Biochemist: The target is a histone H3 lysine-79 methyltransferase from a viral metagenome: MSTRKVRISRKKTLKFNKLYNGLSGFGLGHSDGEHNITYGELKDESLPILYEVFSRYAPLSNIIGSYRNFYDLGSGVGKVVLGLTALNSSLKGIGIEVVSERVQQANTALQRVRDSSLKQRIEFLCLSFLDDSIHYGKACWLFISNLCFTEDVKQKLTEKLERELNAGAVIVCSKALNSDKFEQVNYITLPMSWSDESKVYVYKKI

The starting binder is a nanobody: QVQLQESGGGLVQPGGSLRLSCAASGTTDGIISMGWYRQAPGKERELVASIFPRVGILYAESVEGRFTISRDNVKNTLYLQMNSLKPEDTAMYYCRDYLSSSWGQGTQVTVSS

This is the structural model for those sequences.
Amino acid sequence: MSTRKVRISRKKTLKFNKLYNGLSGFGLGHSDGEHNITYGELKDESLPILYEVFSRYAPLSNIIGSYRNFYDLGSGVGKVVLGLTALNSSLKGIGIEVVSERVQQANTALQRVRDSSLKQRIEFLCLSFLDDSIHYGKACWLFISNLCFTEDVKQKLTEKLERELNAGAVIVCSKALNSDKFEQVNYITLPMSWSDESKVYVYKKI
Amino acid sequence: QVQLQESGGGLVQPGGSLRLSCAASGTTDGIISMGWYRQAPGKERELVASIFPRVGILYAESVEGRFTISRDNVKNTLYLQMNSLKPEDTAMYYCRDYLSSSWGQGTQVTVSS
């Protein structure tokens, strides 16, 4: 069993067991083709790996502060949004999830965070990531667990990201993007709750 | 291609110390985001410690205060200093480079009286 405790900096470390105590979001609802079918797919030990991947390919020092939005498309109960946003005070974290019960649990965990600055930098939206009210023009980092998306959803999302992302934005995703507007810069293992051998693509918007 | 080679394992008595090394080759970026994992017989592989340039150093709760991860960027080598070893630390130890997803072959650590 992997350790549940990750020591980063004493004041930046989130204690997920406390934030999610009593929350039974596991196994909630199969998506209708645009969302993950399981909760908590990223292991805690993978959060620092994901942060370092984003930072290597889209370093925040090179990005204007108003363009430092991190998006998790299909954010589930919000663990990735909470975990990554806590690691850098200049990030705004936005989780997008259609399953209302998952969003409700994400907001419950968020309310348990004692750092008011961190709370104010995180938002969970209960709607489709294809919704026209969402614009990705301020996104620098996107995490997309798109393994189970239908081809129609994948195509529509790719087209929206092509139109809306600025050059230099980085996407980490479970399935390849079929677009000449995105350069694949890496392909790495990112352990998930359901498999330690899961691989993700790392793309940079051209 | 990044290649990783562990060394420094062996048989040691409880309370003893070992220093594991992981030599990396085939990388132009060096070994900047890496970790040590271990796998005991019949158990899943588990994280022991990680070192990152921005996030810093992380330890499994079971080894905190006893183990120290470090790296030498000139020699391109990752280290794990293991002190106050316990029988529960008996495992095959592997190093990993996160950006290349490479694993070493492993080095056996056995803590036994």

Where does it sit?

Structural biologist: Its CDR2 lies against a helical stretch of the target bearing E45, P48, I49, Y51 and E52, while CDR3 reaches the target strand from N186 to T189. Numbering is sequential along each chain and follows no antibody scheme. All structures and binding changes here are computed, not measured.

Biochemist: In what direction, if any, would the binder mutation V55I move binding?

Structural biologist: Downward, by prediction. Valine rests against target I8, P48, Y51 and E52. Isoleucine gains a backbone hydrogen bond to target K12 but loses I8, and the binder shifts, bringing its E44 near target D196. Repulsion between those acids may contribute.

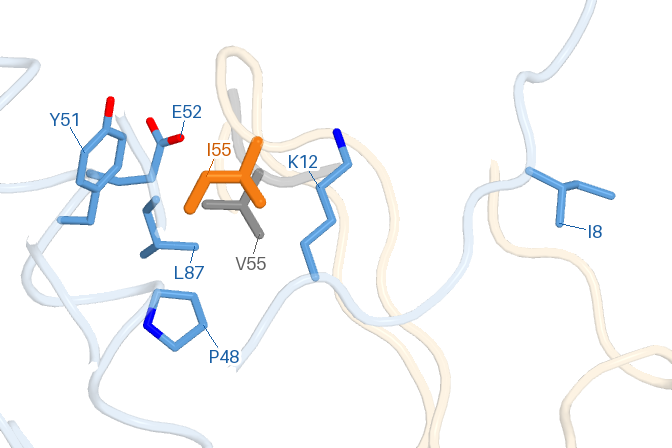
V55I is shown with target I8, K12, P48, Y51 and E52, with the old side chain gray, the new one orange and target residues blue. The close-ups each come from a single predicted structure, whose polar contacts are dashed; a bond that most other predictions lack is treated as absent in the text.

Biochemist: Is P53R likely to be harmful to binding?

Structural biologist: Yes, likely very harmful. Proline sits against target E52, whereas arginine only grazes it despite the opposite charge. The binder moves, and its R96 leaves target T189. Proline's rigid ring may help shape CDR2.

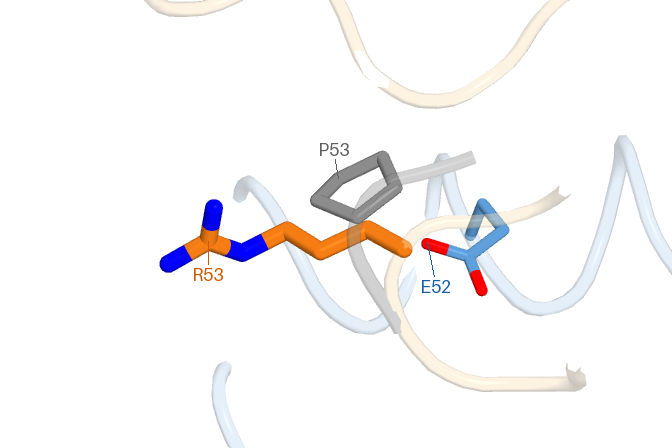
P53R is shown beside target E52.

Biochemist: Could I51L/R96K weaken the interaction?

Structural biologist: Unlikely; it is predicted to strengthen it, and becomes the running best. Binder position 51 has no stable target contact before or after, and lysine only brushes target T189, where arginine packs. As the binder resettles, its Y37 hydrogen-bonds to target E45, F52 also reaches E45, and V55 meets target L87, while P53 and V55 let go of target E52. The benefit may lie in that rearrangement, but this trial cannot separate the mutations.

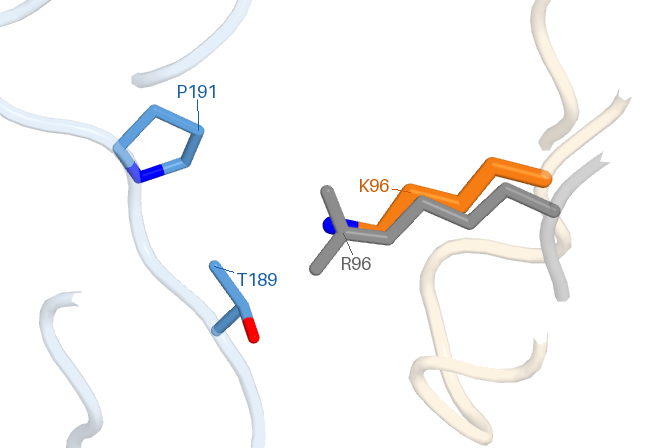
R96K is shown with target T189 and P191.

Biochemist: Characterise the binding outcome of the reversal K96R.

Structural biologist: Impaired binding, as modelled. Arginine packs against and hydrogen-bonds to target T189, but binder F52 loses target E45. Since binder L51 stays, this isolates a benefit from lysine, perhaps because its smaller charged group lets the binder sit better on the helix.

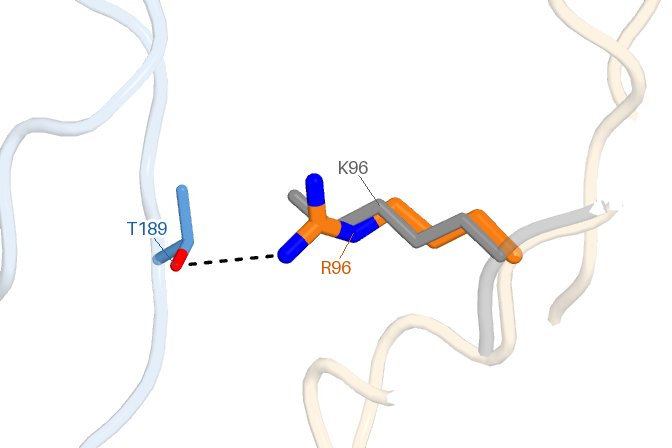
K96R is shown next to target T189.

Biochemist: I'm deciding whether to order S33Y/L51F. Does it bind better or worse than the running best?

Structural biologist: Much worse, the prediction says. Tyrosine presses on target E52, which serine hardly reaches, and binder position 51 still makes no lasting target contact. The binder shifts, with its F52 and L58 both losing target E45. Either larger side chain could be displacing it.

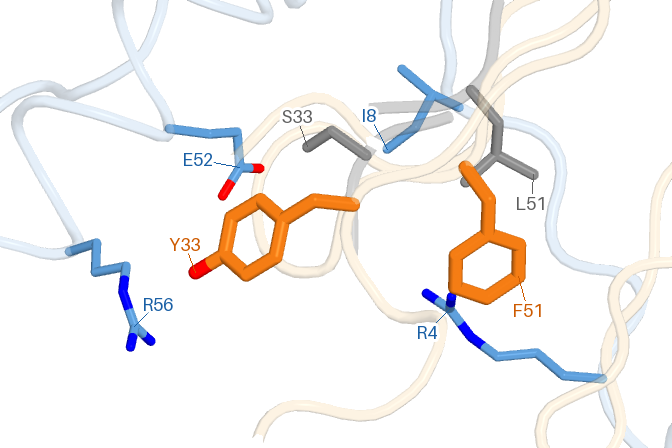
S33Y/L51F is shown with target R4, I8, E52 and R56.

Biochemist: Does F52R improve affinity?

Structural biologist: No, predicted affinity drops sharply. Phenylalanine spans target E45, P48, I49 and E52, while the arginine variant cannot be placed reliably. The nonpolar proline and isoleucine between those acids probably suit a ring better than a charge.

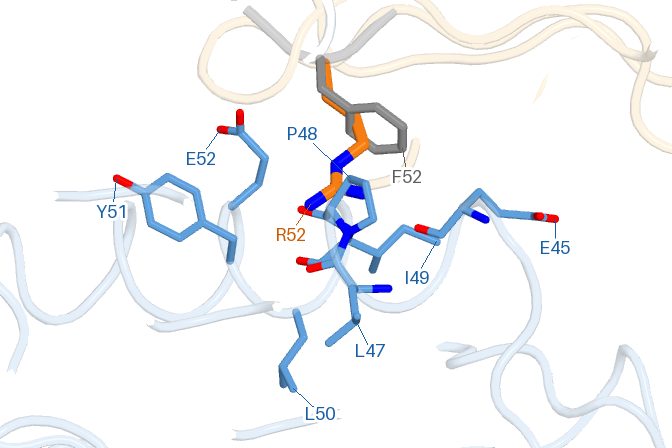
F52R is laid onto the earlier design's pose beside target E45, P48, I49 and E52.

Biochemist: Which way, if any, would V55W move binding?

Structural biologist: Far downward, as computed. Tryptophan keeps valine's contacts with target P48, Y51 and L87, adding target I8 and a backbone hydrogen bond to E52. However, binder F52 loses target E45, so the bulky ring may compromise the neighbouring fit.

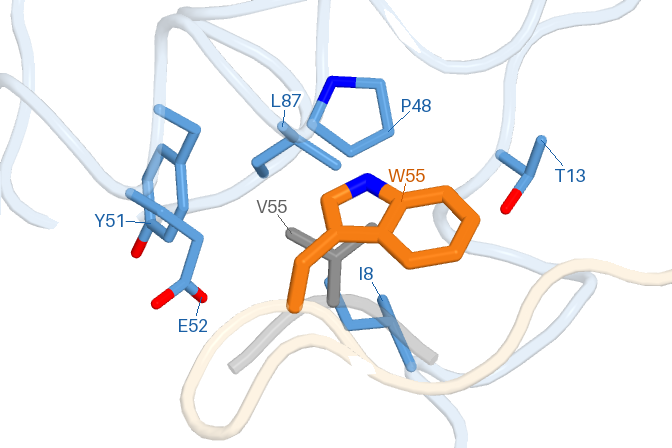
V55W is shown among target I8, P48, Y51, E52 and L87.

Biochemist: Is L58N likely to harm binding?

Structural biologist: Yes, severe harm is expected. Leucine lies along target D44 and E45, while asparagine merely skims target P48. Binder Y37, L47 and F52 all lose their contacts with E45, suggesting that leucine's nonpolar bulk supports a whole cluster around that glutamate.

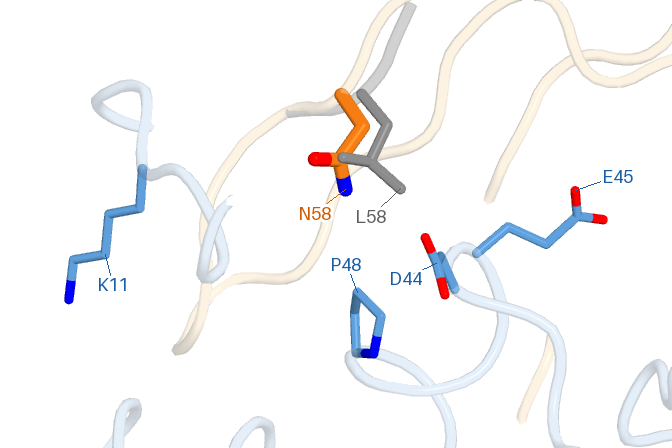
L58N is shown with target D44, E45 and P48.

Biochemist: Could S33H weaken the interaction?

Structural biologist: Yes, it likely weakens it greatly. Histidine turns serine's faint touch on target E52 into packing, but binder L99 loses target R56. Both rings tried at binder position 33 accompany large predicted losses, so space there may be limited.

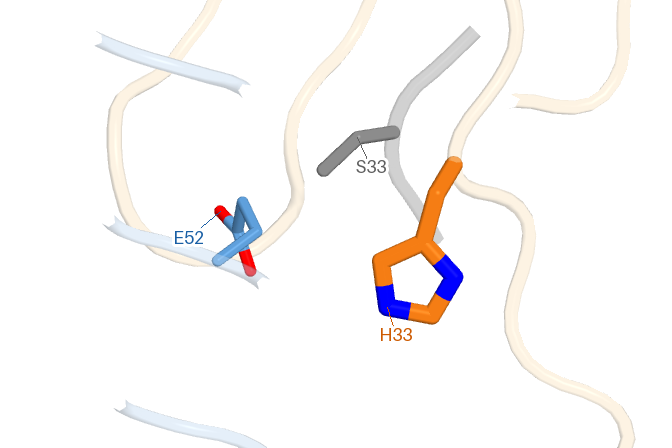
S33H is shown beside target E52.

Biochemist: Characterise the outcome of R54N/I57G.

Structural biologist: Impaired binding is predicted. Arginine lies across target Y51, E52 and S55, with a salt bridge and a backbone hydrogen bond to E52; the shorter, neutral asparagine retains only Y51. Glycine trades isoleucine's packing on target I8 for a backbone hydrogen bond to target S9. The binder also shifts, and its Y37 and F52 lose target E45. Lost charge pairing or a looser backbone could be responsible.

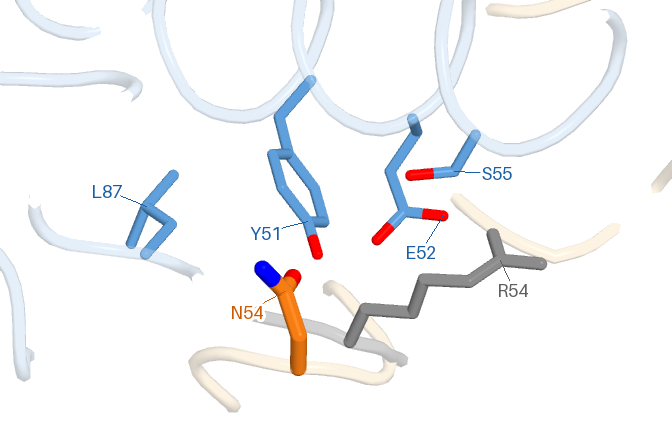
R54N is shown with target Y51, E52, S55 and L87.

Biochemist: If I order S101I, should it bind better or worse than the running best?

Structural biologist: Better; predicted binding improves, and this becomes the running best. Serine hydrogen-bonds to the backbone of target T189. Isoleucine instead nestles against target Y187, I188 and K199, plausibly burying more nonpolar surface. The binder also adjusts: its R45 forms a salt bridge with target D196, Y37 packs against target E45, and I57 meets target V6.

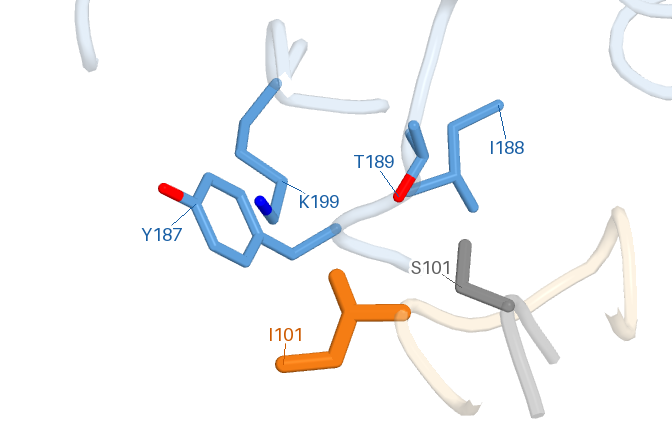
S101I is shown with target Y187, I188, T189 and K199.

Biochemist: Tell me whether D29Y/Y98W improves affinity.

Structural biologist: No, computed affinity drops. Replacing aspartate reduces a salt bridge with target R56 to a glancing contact. Tryptophan keeps tyrosine's contact with target I49 and adds P191, but binder Y37 and F52 stop packing against target E45. The missing salt bridge is a plausible cost, though neither mutation is tried alone.

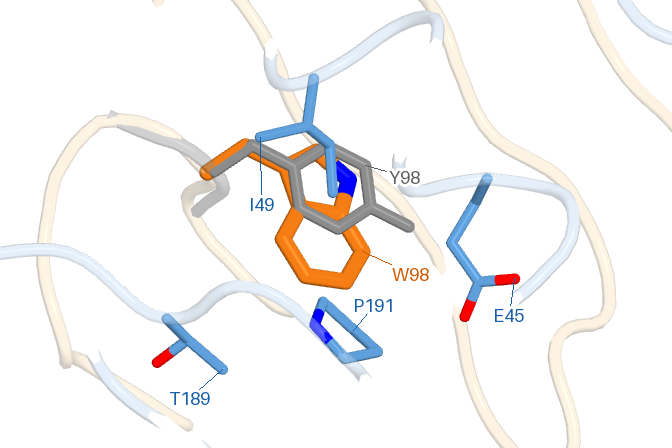
Y98W is shown with target E45, I49, T189 and P191.

Biochemist: In what direction would S50N/Y59N move binding?

Structural biologist: Steeply downward, by prediction. Binder position 50 loses a faint touch on target E45, and position 59 exchanges one on target R7 for one on R10. Those marginal contacts hardly explain it. The effect may be indirect, since binder R45 loses its salt bridge to target D196, and K96 loses the hydrogen bond to target T189 that it makes in the running best.

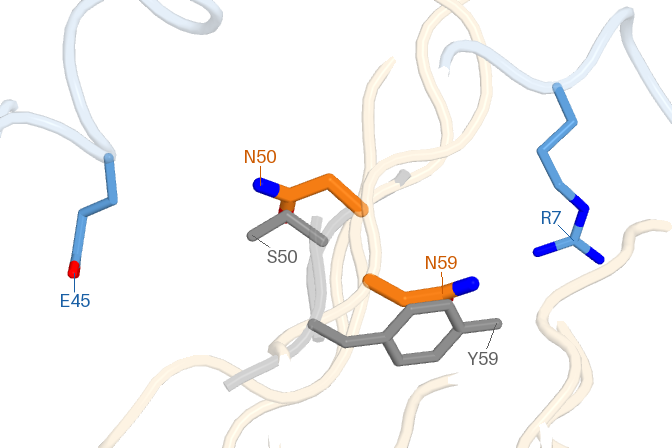
S50N/Y59N is shown with target R7 and E45.

Biochemist: Is L58F/Y59R likely to be harmful?

Structural biologist: Yes, a large loss is predicted. Phenylalanine lies against target V6, I8 and P48 instead of leucine's partners, D44 and E45, while arginine makes a backbone-to-backbone hydrogen bond with target R7. The binder moves, parting its Y37 from target E45 and its R45 from target D196. The new contacts apparently cannot replace those with the acids.

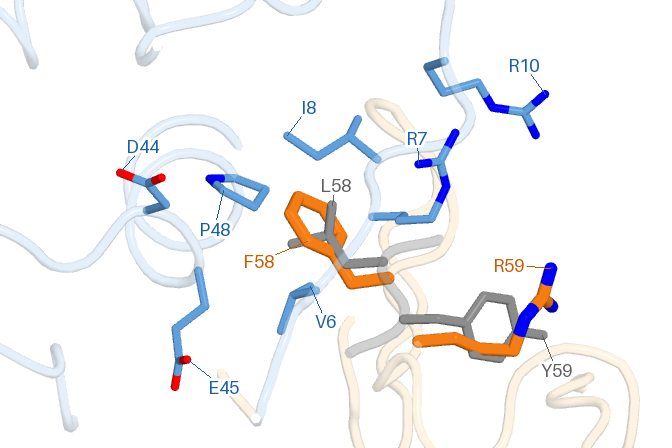
L58F/Y59R is shown with target V6, R7, I8, D44, E45 and P48.

Biochemist: Could S100R/I101N weaken the interaction?

Structural biologist: Yes, it likely weakens it substantially. Serine skirts target N186 through T189, and arginine finds no stable partner. Asparagine keeps only target I188 of isoleucine's contacts, and binder R45 loses its salt bridges to target D196 and E197. That fits a nonpolar preference at binder position 101, although S100R may share the blame.

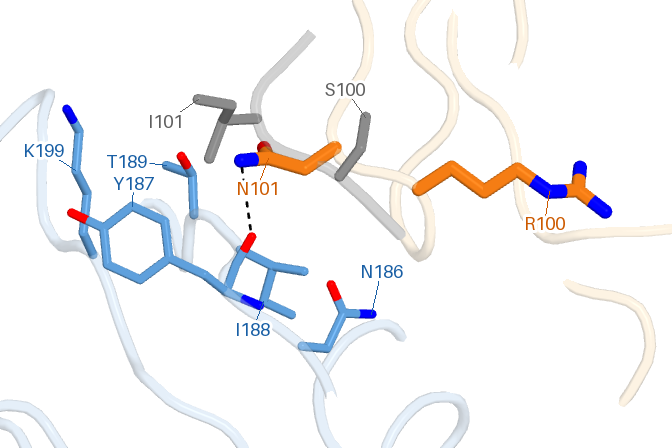
S100R/I101N is shown with target N186, Y187, I188, T189 and K199.

Biochemist: Characterise the binding outcome of V55D/S100R.

Structural biologist: Severely impaired, as modelled. No dependable binding arrangement emerges, so the new contacts are unknown. Aspartate would put a charge where valine meets the largely nonpolar target P48, Y51 and L87, which is probably costly. Arginine's bulk beside the target strand could also contribute.

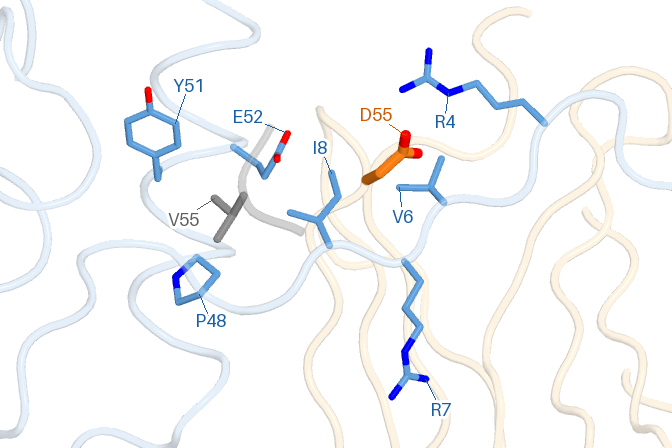
V55D is laid onto the earlier design's pose near target I8, P48, Y51 and E52.

Biochemist: I'm considering ordering F52V/S100N. Is it better or worse than the running best?

Structural biologist: Far worse in predicted binding. Valine keeps target P48 and E52 but lacks phenylalanine's reach to E45 and I49. Asparagine grazes only I188 of the target strand. The binder shifts, and its R45 loses target D196. This again suggests that the ring matters, without isolating it.

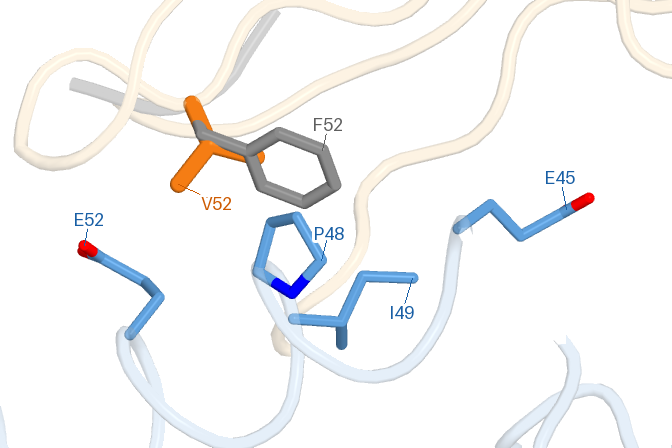
F52V is shown with target E45, P48, I49 and E52.

Biochemist: Does L99R improve affinity for the target?

Structural biologist: No, expected affinity falls steeply. Leucine rests on target V53 and makes a backbone hydrogen bond to target N186. The arginine variant has no trustworthy placement; presumably a long, charged side chain fits poorly against that valine.

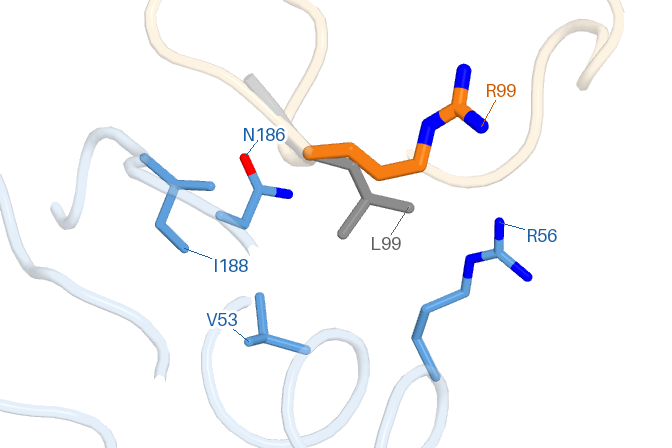
L99R is laid onto the earlier design's pose beside target V53, R56, N186 and I188.

Biochemist: Which design comes out best overall?

Structural biologist: The one carrying I51L/R96K/S101I, which has a confidently modelled interface and is predicted to bind better than the start: QVQLQESGGGLVQPGGSLRLSCAASGTTDGIISMGWYRQAPGKERELVASLFPRVGILYAESVEGRFTISRDNVKNTLYLQMNSLKPEDTAMYYCKDYLSISWGQGTQVTVSS

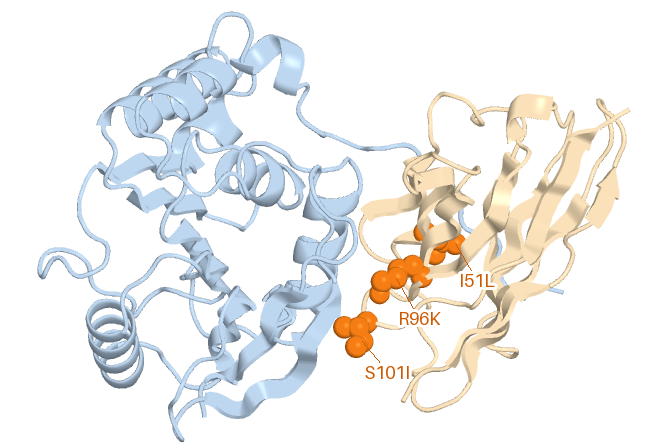
The whole final complex is shown with the target pale blue, the binder pale orange and side chains that differ from the start as orange spheres.

Biochemist: What does this target want from a binder?

Structural biologist: On the helix, the predictions favor nonpolar side chains of closely matched size: binder F52 across target P48 and I49, a compact V55 against target Y51 and L87, and L99 on target V53. They also favor surrounding target E45 with binder Y37, L47, F52 and L58, a cluster that many poorer variants disturb.

At the target strand, they favor isoleucine at binder position 101 and lysine over arginine at 96. The best design also pairs binder D29 with target R56, binder R54 with target E52, and binder R45 with target D196 and E197, though no trial isolates those salt bridges.

The predictions argue for keeping binder S33 small and P53 a proline, and for avoiding arginine at 52 or 99, extra bulk at 55 and asparagine at 58. Additional contacts at one position tend not to pay when they unsettle the rest of the interface.